# Reading a minibinder interface on a MazF family protein

The binder covers a largely nonpolar patch of its target, a MazF family transcriptional regulator from Candidatus Desulfobacillus denitrificans. A leucine-rich helix near the target's C-terminus lies beside strand residues, a serine-containing loop and a short helix, with basic side chains around the edge.

Target sequence: MTNSDDARIRSWDVVILPFPFTERNAAKVRPAVVVSSEALHGRAGKFFLAMITSAGHAPVEGDVGISDIETAGLPVDSRVRPSKLATVERSAFRKRIGTLPKADRLHVLSSLHRFLAS

Starting binder, 77 residues: SISALEDFLENALKTDIKLKAVEILLQDKGDDEKSKEFEKVKEEIFKNDVSREELRKYLLDFFKSDPDLLEEFEKFQ

Folding the sequences together gives this model.
Amino acid sequence: MTNSDDARIRSWDVVILPFPFTERNAAKVRPAVVVSSEALHGRAGKFFLAMITSAGHAPVEGDVGISDIETAGLPVDSRVRPSKLATVERSAFRKRIGTLPKADRLHVLSSLHRFLAS
Amino acid sequence: SISALEDFLENALKTDIKLKAVEILLQDKGDDEKSKEFEKVKEEIFKNDVSREELRKYLLDFFKSDPDLLEEFEKFQ
């Protein structure tokens, strides 16, 4: 397993990070999905995340339902919210908890494309 | 300065999104040879830090032998 990167964050990983990102609020965490490639991480030193919200909150245009929350490592029905994009450094991540199901990925990319093209 | 950095990051993400969409479309087709070709195209795109117009030319050239893939990519956009 010479290329096993368990410590390396990859595209489509579901991660948790402090939110808001401050020392006093570090115990509060929010899930997000990495939507940027490893090539971009290496070149820019930045990770692009689409935030994840529970299905109990009101939906927002462009939300993408997560088809398999167990694979994503999430405890409740949840949506990716591509309209809420964050740019962070690697040090912001607390933990990788899962992976976005393959079936949801193109929908997330399409939603991001529409928001960024506007 | 900050505006230039924001533009760089946004353009880099836009490029990344398009390339990932092509990757997913190729995976769905199961075309191993075309997927390997695309990996080399991606390396050239990132290595040369291509402009938006250059990216368009790389992708159109890549699609010219696979009109069905082009059609699917146009639907994505």

All structures and outcomes here are computed, so every statement about binding is a prediction from a modeled interface, never a measurement.

The binder's first helix supplies most of the starting contacts. Phe46 on its second helix and Asp49 in the following loop reach one side of the site, while Phe76 on its fourth helix reaches the other. Each variant is built on and compared with the reference, meaning the best design so far. Edited positions always belong to the binder.

## The first helix and its flanking contacts

The first variant combines Glu10 to Lys, Ala21 to Leu and Asp49 to Asn. Predicted affinity falls sharply. Neutral Asn49 cannot keep the salt bridge that Asp49 makes with target Arg43, and Lys10 only grazes target Leu116, as the glutamate does. Leu21 reaches target Leu109 more fully than alanine, but binder Ile17 and Phe76 lose their contacts with that leucine. Both the missing charge pair and crowding could contribute. The starting design remains the reference.

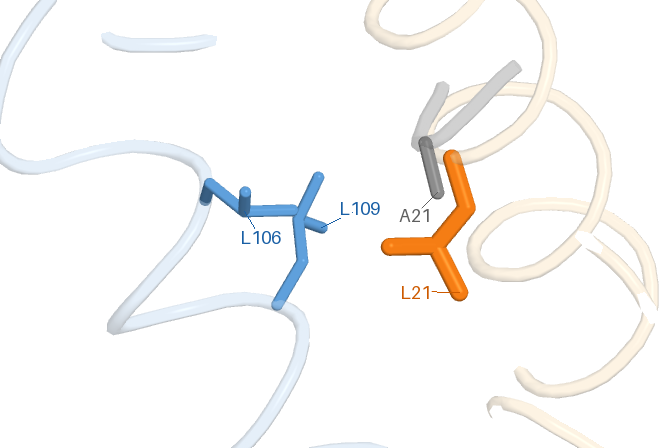
Ala21 to Leu near target Leu106 and Leu109, with the old side chain gray, the new one orange and target residues blue. The close-ups each come from a single predicted structure, whose polar contacts are dashed; the text follows the consensus of the predictions, so the two can differ.

With Lys18 to Ser, Ile24 to Met and Phe46 to Leu, predicted affinity decreases greatly, and the binder cannot be placed reliably. In the reference, Ile24 rests against target Arg105 and Leu106, Phe46 lies on target Ala39 and Arg43, and Lys18 just reaches target His113. The new side chains at 24 and 46 are still nonpolar, so shape may matter, but the edits cannot be separated.

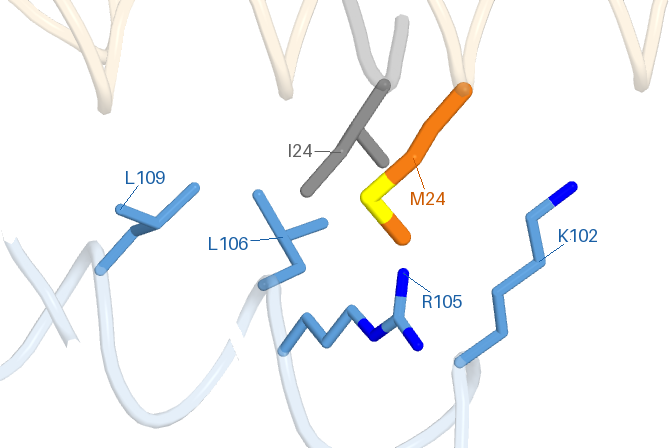
Ile24 to Met beside target Arg105, Leu106 and Leu109.

Pairing Asp16 to Glu with Phe46 to Lys also brings a large fall in predicted affinity, with an uncertain pose. Asp16 hydrogen-bonds to both the backbone and side chain of target Ser37. Glutamate keeps the charge but adds a carbon, which could spoil that geometry. Lysine at 46 would put a positive charge near target Arg43.

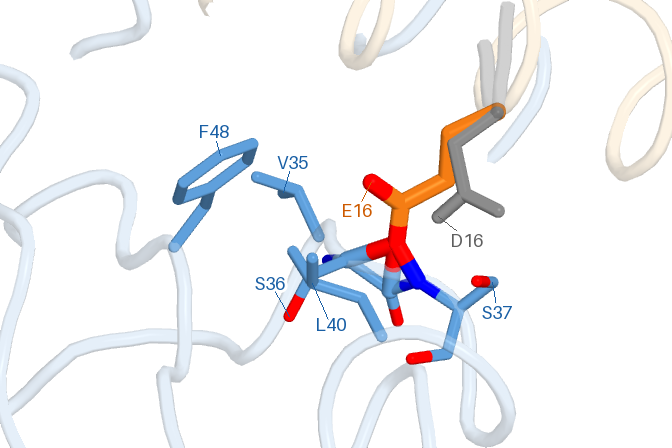
Asp16 to Glu with target Ser36, Ser37 and Leu40.

Next come Phe8 to Trp and Phe76 to Lys. Predicted affinity falls steeply, and no dependable complex emerges. Phe8 only skims target Ala44, whereas Phe76 spreads across target Leu106, Leu109, Ser110 and His113. Exchanging that ring for a flexible, charged chain is the likelier problem, although the bulkier tryptophan may share the blame.

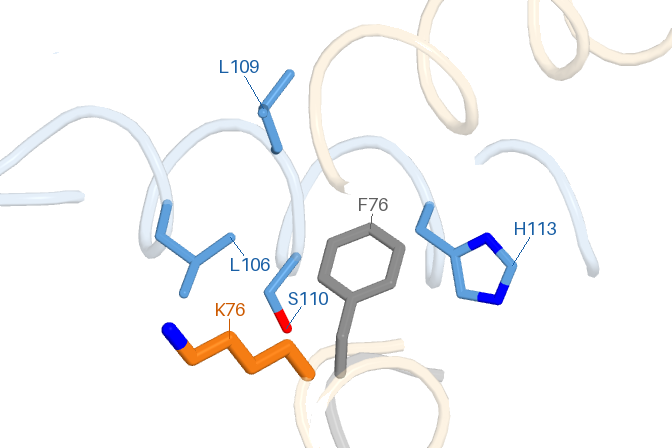
Phe76 to Lys, overlaid on the reference pose, near target Leu106, Leu109, Ser110 and His113.

The edits Glu10 to Asp, Ile17 to Leu and Gln77 to Asn together give a large decrease in predicted affinity and leave the binding mode in doubt. In the reference, Ile17 fits against target Leu109 and Leu112, Gln77 touches target His113, and Glu10 contributes little contact. Each edit preserves chemical class while changing length or branching, so conservative edits are not necessarily harmless.

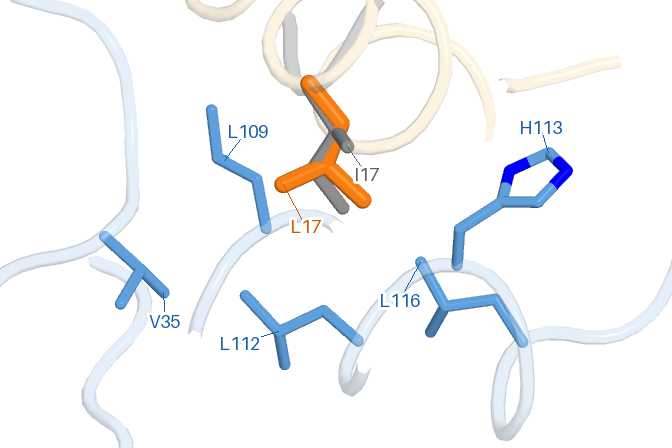
Ile17 to Leu among target Leu109, Leu112, His113 and Leu116.

## The rim at target Lys46 and the face of the C-terminal helix

Leu5 to Tyr is tested alone, and predicted affinity increases. Leucine makes no lasting contact with the target, but the longer tyrosine reaches target Lys46. An aromatic ring can lie along a lysine's hydrocarbon chain, which plausibly explains the gain, even though binder Lys20 loses contact with target Ser36. The Tyr5 design becomes the reference.

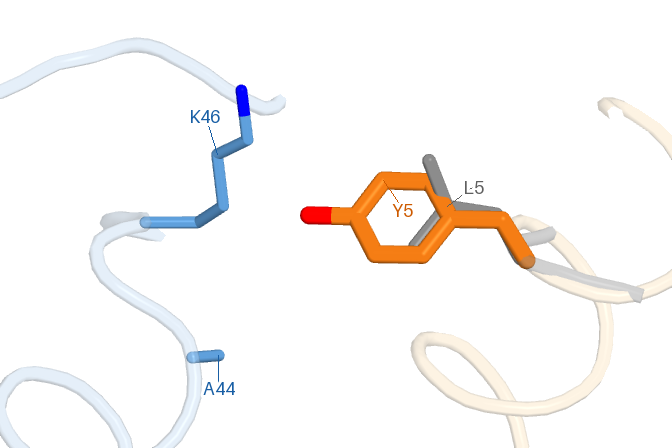
Leu5 to Tyr near target Ala44 and Lys46.

When Lys14 to Gly accompanies Leu25 to Phe, predicted affinity falls a long way and the pose is unreliable. Lys14 lies against target Leu116 and hydrogen-bonds to its backbone. Glycine can supply neither side-chain interaction and tends to weaken helices. Leu25 only brushes target Leu106, and the effect of enlarging it is unresolved.

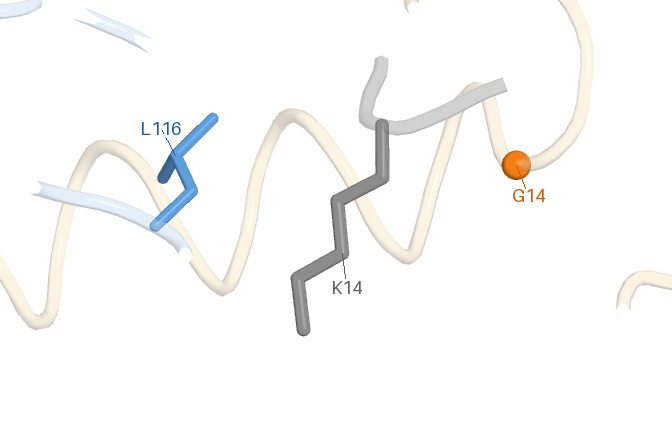
Lys14 to Gly, overlaid on the reference pose, beside target Leu116.

Another variant carries Leu13 to Lys, Asp16 to Ala and Phe76 to His. Predicted affinity decreases sharply, with no trustworthy placement. Lysine would bring charge to the spot where Leu13 meets target Phe48 and Leu116. Alanine cannot make the hydrogen bonds from Asp16 to target Ser37, and histidine offers the target helix a smaller, more polar ring. Any of these could be costly.

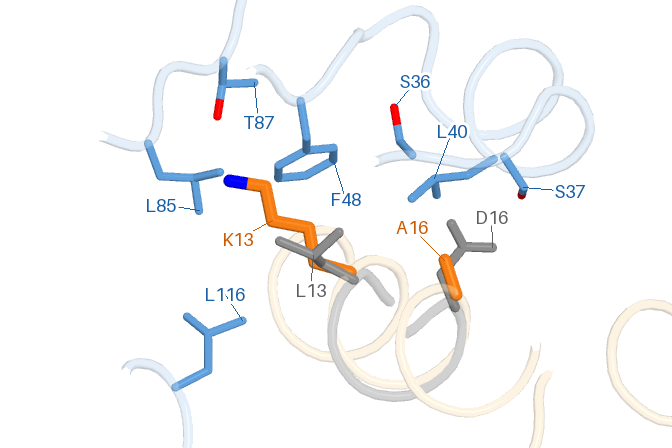
Asp16 to Ala and Leu13 to Lys, overlaid on the reference pose, with target Ser37, Leu40, Phe48 and Leu116.

For the single edit Phe76 to Ile, the outcome is a large fall in predicted affinity. The backbone hydrogen bond to target Ser110 survives, but the packing against target Leu106, Leu109, Ser110 and His113 disappears. Being nonpolar is evidently insufficient here: the site seems to need the reach and broad face of the phenyl ring.

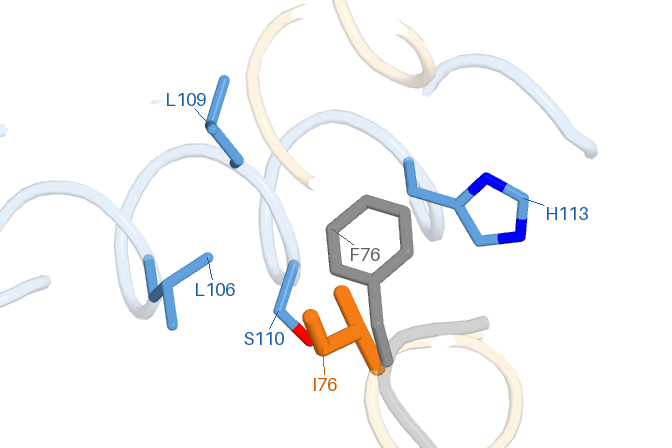
Phe76 to Ile facing target Leu106, Leu109, Ser110 and His113.

## Around target Leu40, Leu109 and Leu116

Ala12 to Leu and Lys14 to Ile enter together, and predicted affinity rises. Leu12 settles against target Leu40, which alanine hardly reaches in the reference. Ile14 keeps the contact with target Leu116 while giving up the lysine's hydrogen bond, and binder Lys18 now rests on target His113. Better nonpolar coverage probably outweighs the lost bond, though neither edit can claim the gain alone. Both are carried forward with Tyr5.

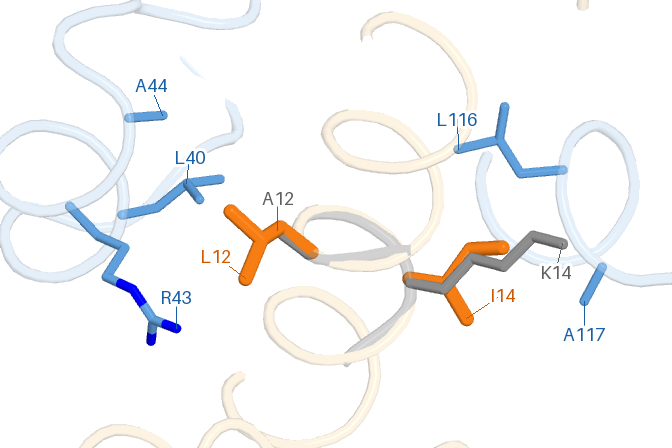
Ala12 to Leu and Lys14 to Ile near target Leu40, Arg43, Leu116 and Ala117.

Combining Leu9 to Ile, Ile17 to Val and Phe76 to Val makes predicted affinity fall steeply, and the model gives no convincing pose. In the reference, Leu9 touches target Phe48, while Ile17 and Phe76 cover the leucines of the target's C-terminal helix. Both valines remove bulk from that face. The isoleucine result makes position 76 a strong suspect.

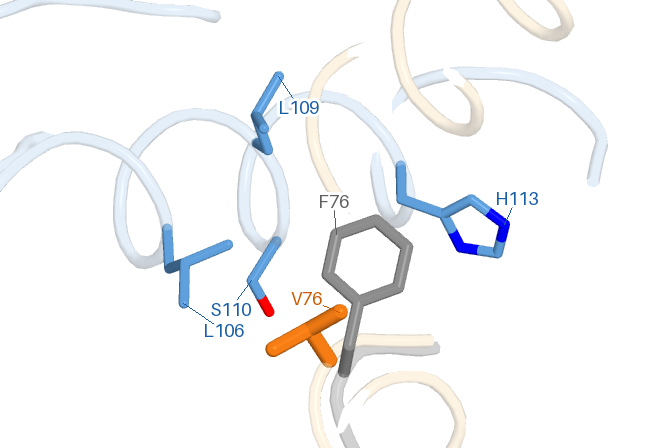
Phe76 to Val beside target Leu106, Leu109, Ser110 and His113.

After Ala21 to Leu, Ile24 to Ser and Phe76 to Asp, predicted affinity decreases greatly, again without a credible complex. All three positions border target Leu106. Serine and aspartate would replace its nonpolar partners with polar groups that are costly to remove from water, while leucine adds bulk where alanine makes only slight contact.

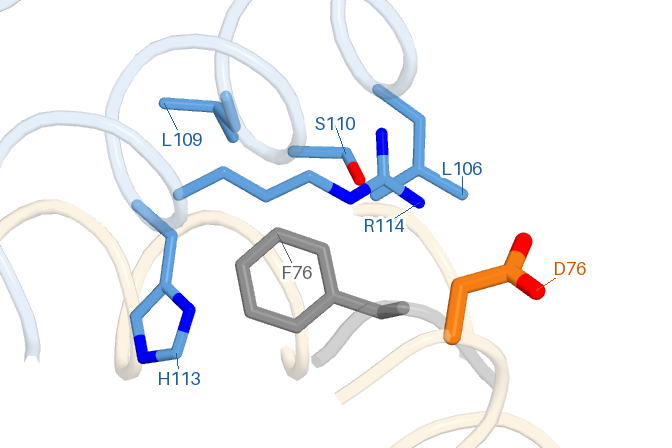
Phe76 to Asp, overlaid on the reference pose, near target Leu106, Leu109, Ser110 and His113.

## The central pocket and its neighbors

The next variant joins Leu13 to Phe, Lys20 to Gln and Asp61 to Glu. Predicted affinity increases. Leu13 touches target Phe48 and Leu116, and phenylalanine keeps these while adding target Val35, Ser36, Leu40, Leu85 and Leu112. The ring appears to fill a mostly nonpolar pocket more completely.

Gln20 trades the lysine's hydrogen bond with target Ser11 for one with the backbone of target Val35. It stays against target Leu109 and touches Ser37 in place of Trp12. Position 61, on the binder's third helix, makes no persistent target contact with either residue. Phe13 is the most persuasive explanation, but it is not isolated. All three edits join the reference.

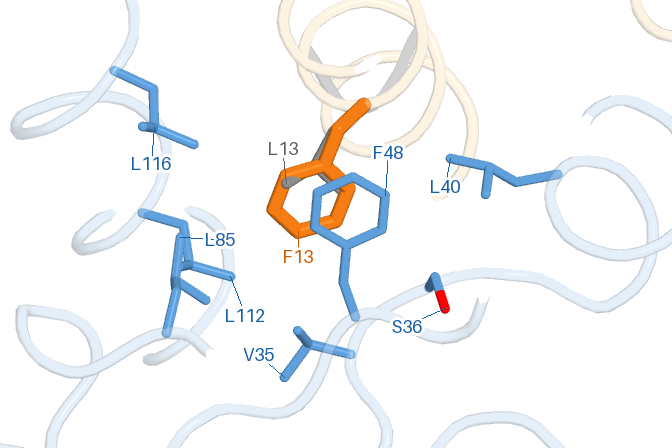
Leu13 to Phe among target Val35, Leu40, Phe48, Leu85, Leu112 and Leu116.

Ala21 to Arg, made alone, produces a large decrease in predicted affinity. Arginine improves on alanine's slight contacts, lying against target Leu106 and hydrogen-bonding to target Ser110. However, binder Phe76 loses its packing against target Leu106 and Leu109, and its backbone hydrogen bond moves from Ser110 to His113. The larger residue seems to displace a more valuable neighbor, as Leu21 may do in the first variant.

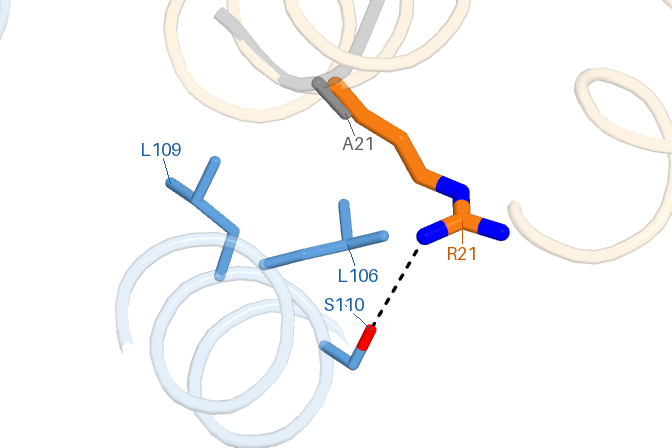
Ala21 to Arg near target Leu106, Leu109 and Ser110.

With Phe13 to Leu and Ile17 to Lys, predicted affinity falls sharply and the binder's placement is uncertain. Returning to leucine probably leaves part of the pocket unfilled, but earlier references hold a pose with that residue. Suspicion therefore leans toward lysine, which would put a charge where Ile17 meets target Leu109 and Leu112.

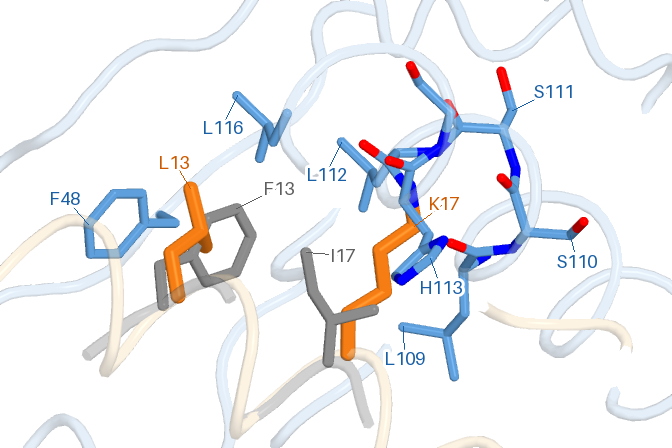
Phe13 to Leu and Ile17 to Lys, overlaid on the reference pose, with target Phe48, Leu109, Leu112 and Leu116.

Tyr5 to Asp is paired with Ile17 to Met, and predicted affinity decreases. Aspartate loses the tyrosine's contact with target Lys46 and forms no steady salt bridge, despite its complementary charge. Met17 keeps target Leu109 and Leu112 and adds Leu116, but binder Phe13 loses target Leu112 and binder Lys18 loses target His113. Either the missing ring or this repacking could explain the result, and the reference stands.

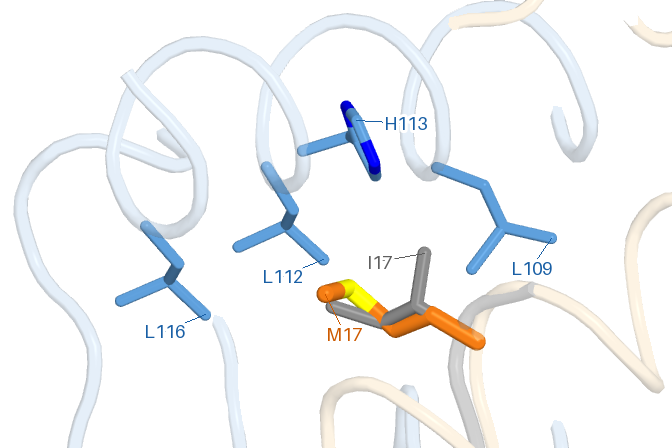
Ile17 to Met among target Leu109, Leu112, His113 and Leu116.

## What the target asks of a binder

The best design carries Tyr5, Leu12, Phe13, Ile14, Gln20 and Glu61. Its modeled interface is confident, and its predicted affinity is far above that of the start.

Final binder: SISAYEDFLENLFITDIKLQAVEILLQDKGDDEKSKEFEKVKEEIFKNDVSREELRKYLLEFFKSDPDLLEEFEKFQ

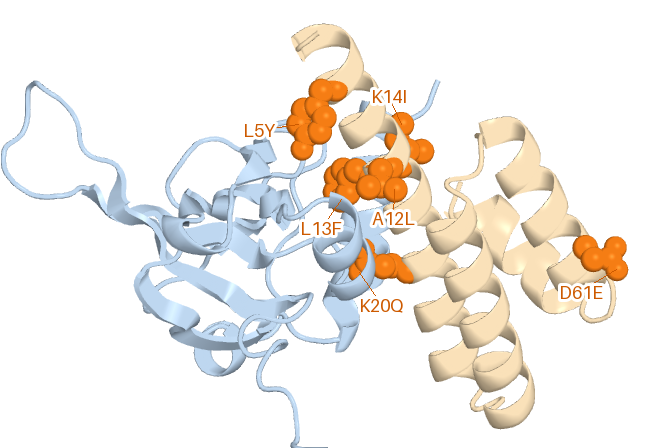
The whole final complex, with the target pale blue, the binder pale orange and side chains that differ from the start as orange spheres.

The predictions favor a nonpolar center with aromatic anchors: Phe13 in the pocket by target Phe48, and Phe76 across the target's C-terminal helix. Aliphatic residues complete the surface, with Leu12 on target Leu40, Ile14 on Leu116, Ile17 on Leu109 and Leu112, and Ile24 on Leu106. At the rim, tyrosine at position 5 is preferred beside target Lys46, and Phe46 covers target Ala39.

The favored polar residues have specific partners: Asp16 with target Ser37, Gln20 with the backbone of target Val35, and Asp49 with target Arg43. Evidence is most direct for positions 5, 21 and 76, since the others change only in combination.

The predictions argue against replacing the ring at 76, placing charge at 13 or 17, and enlarging Ala21. Added contacts appear to help when they reach uncovered target surface without displacing the anchors already there.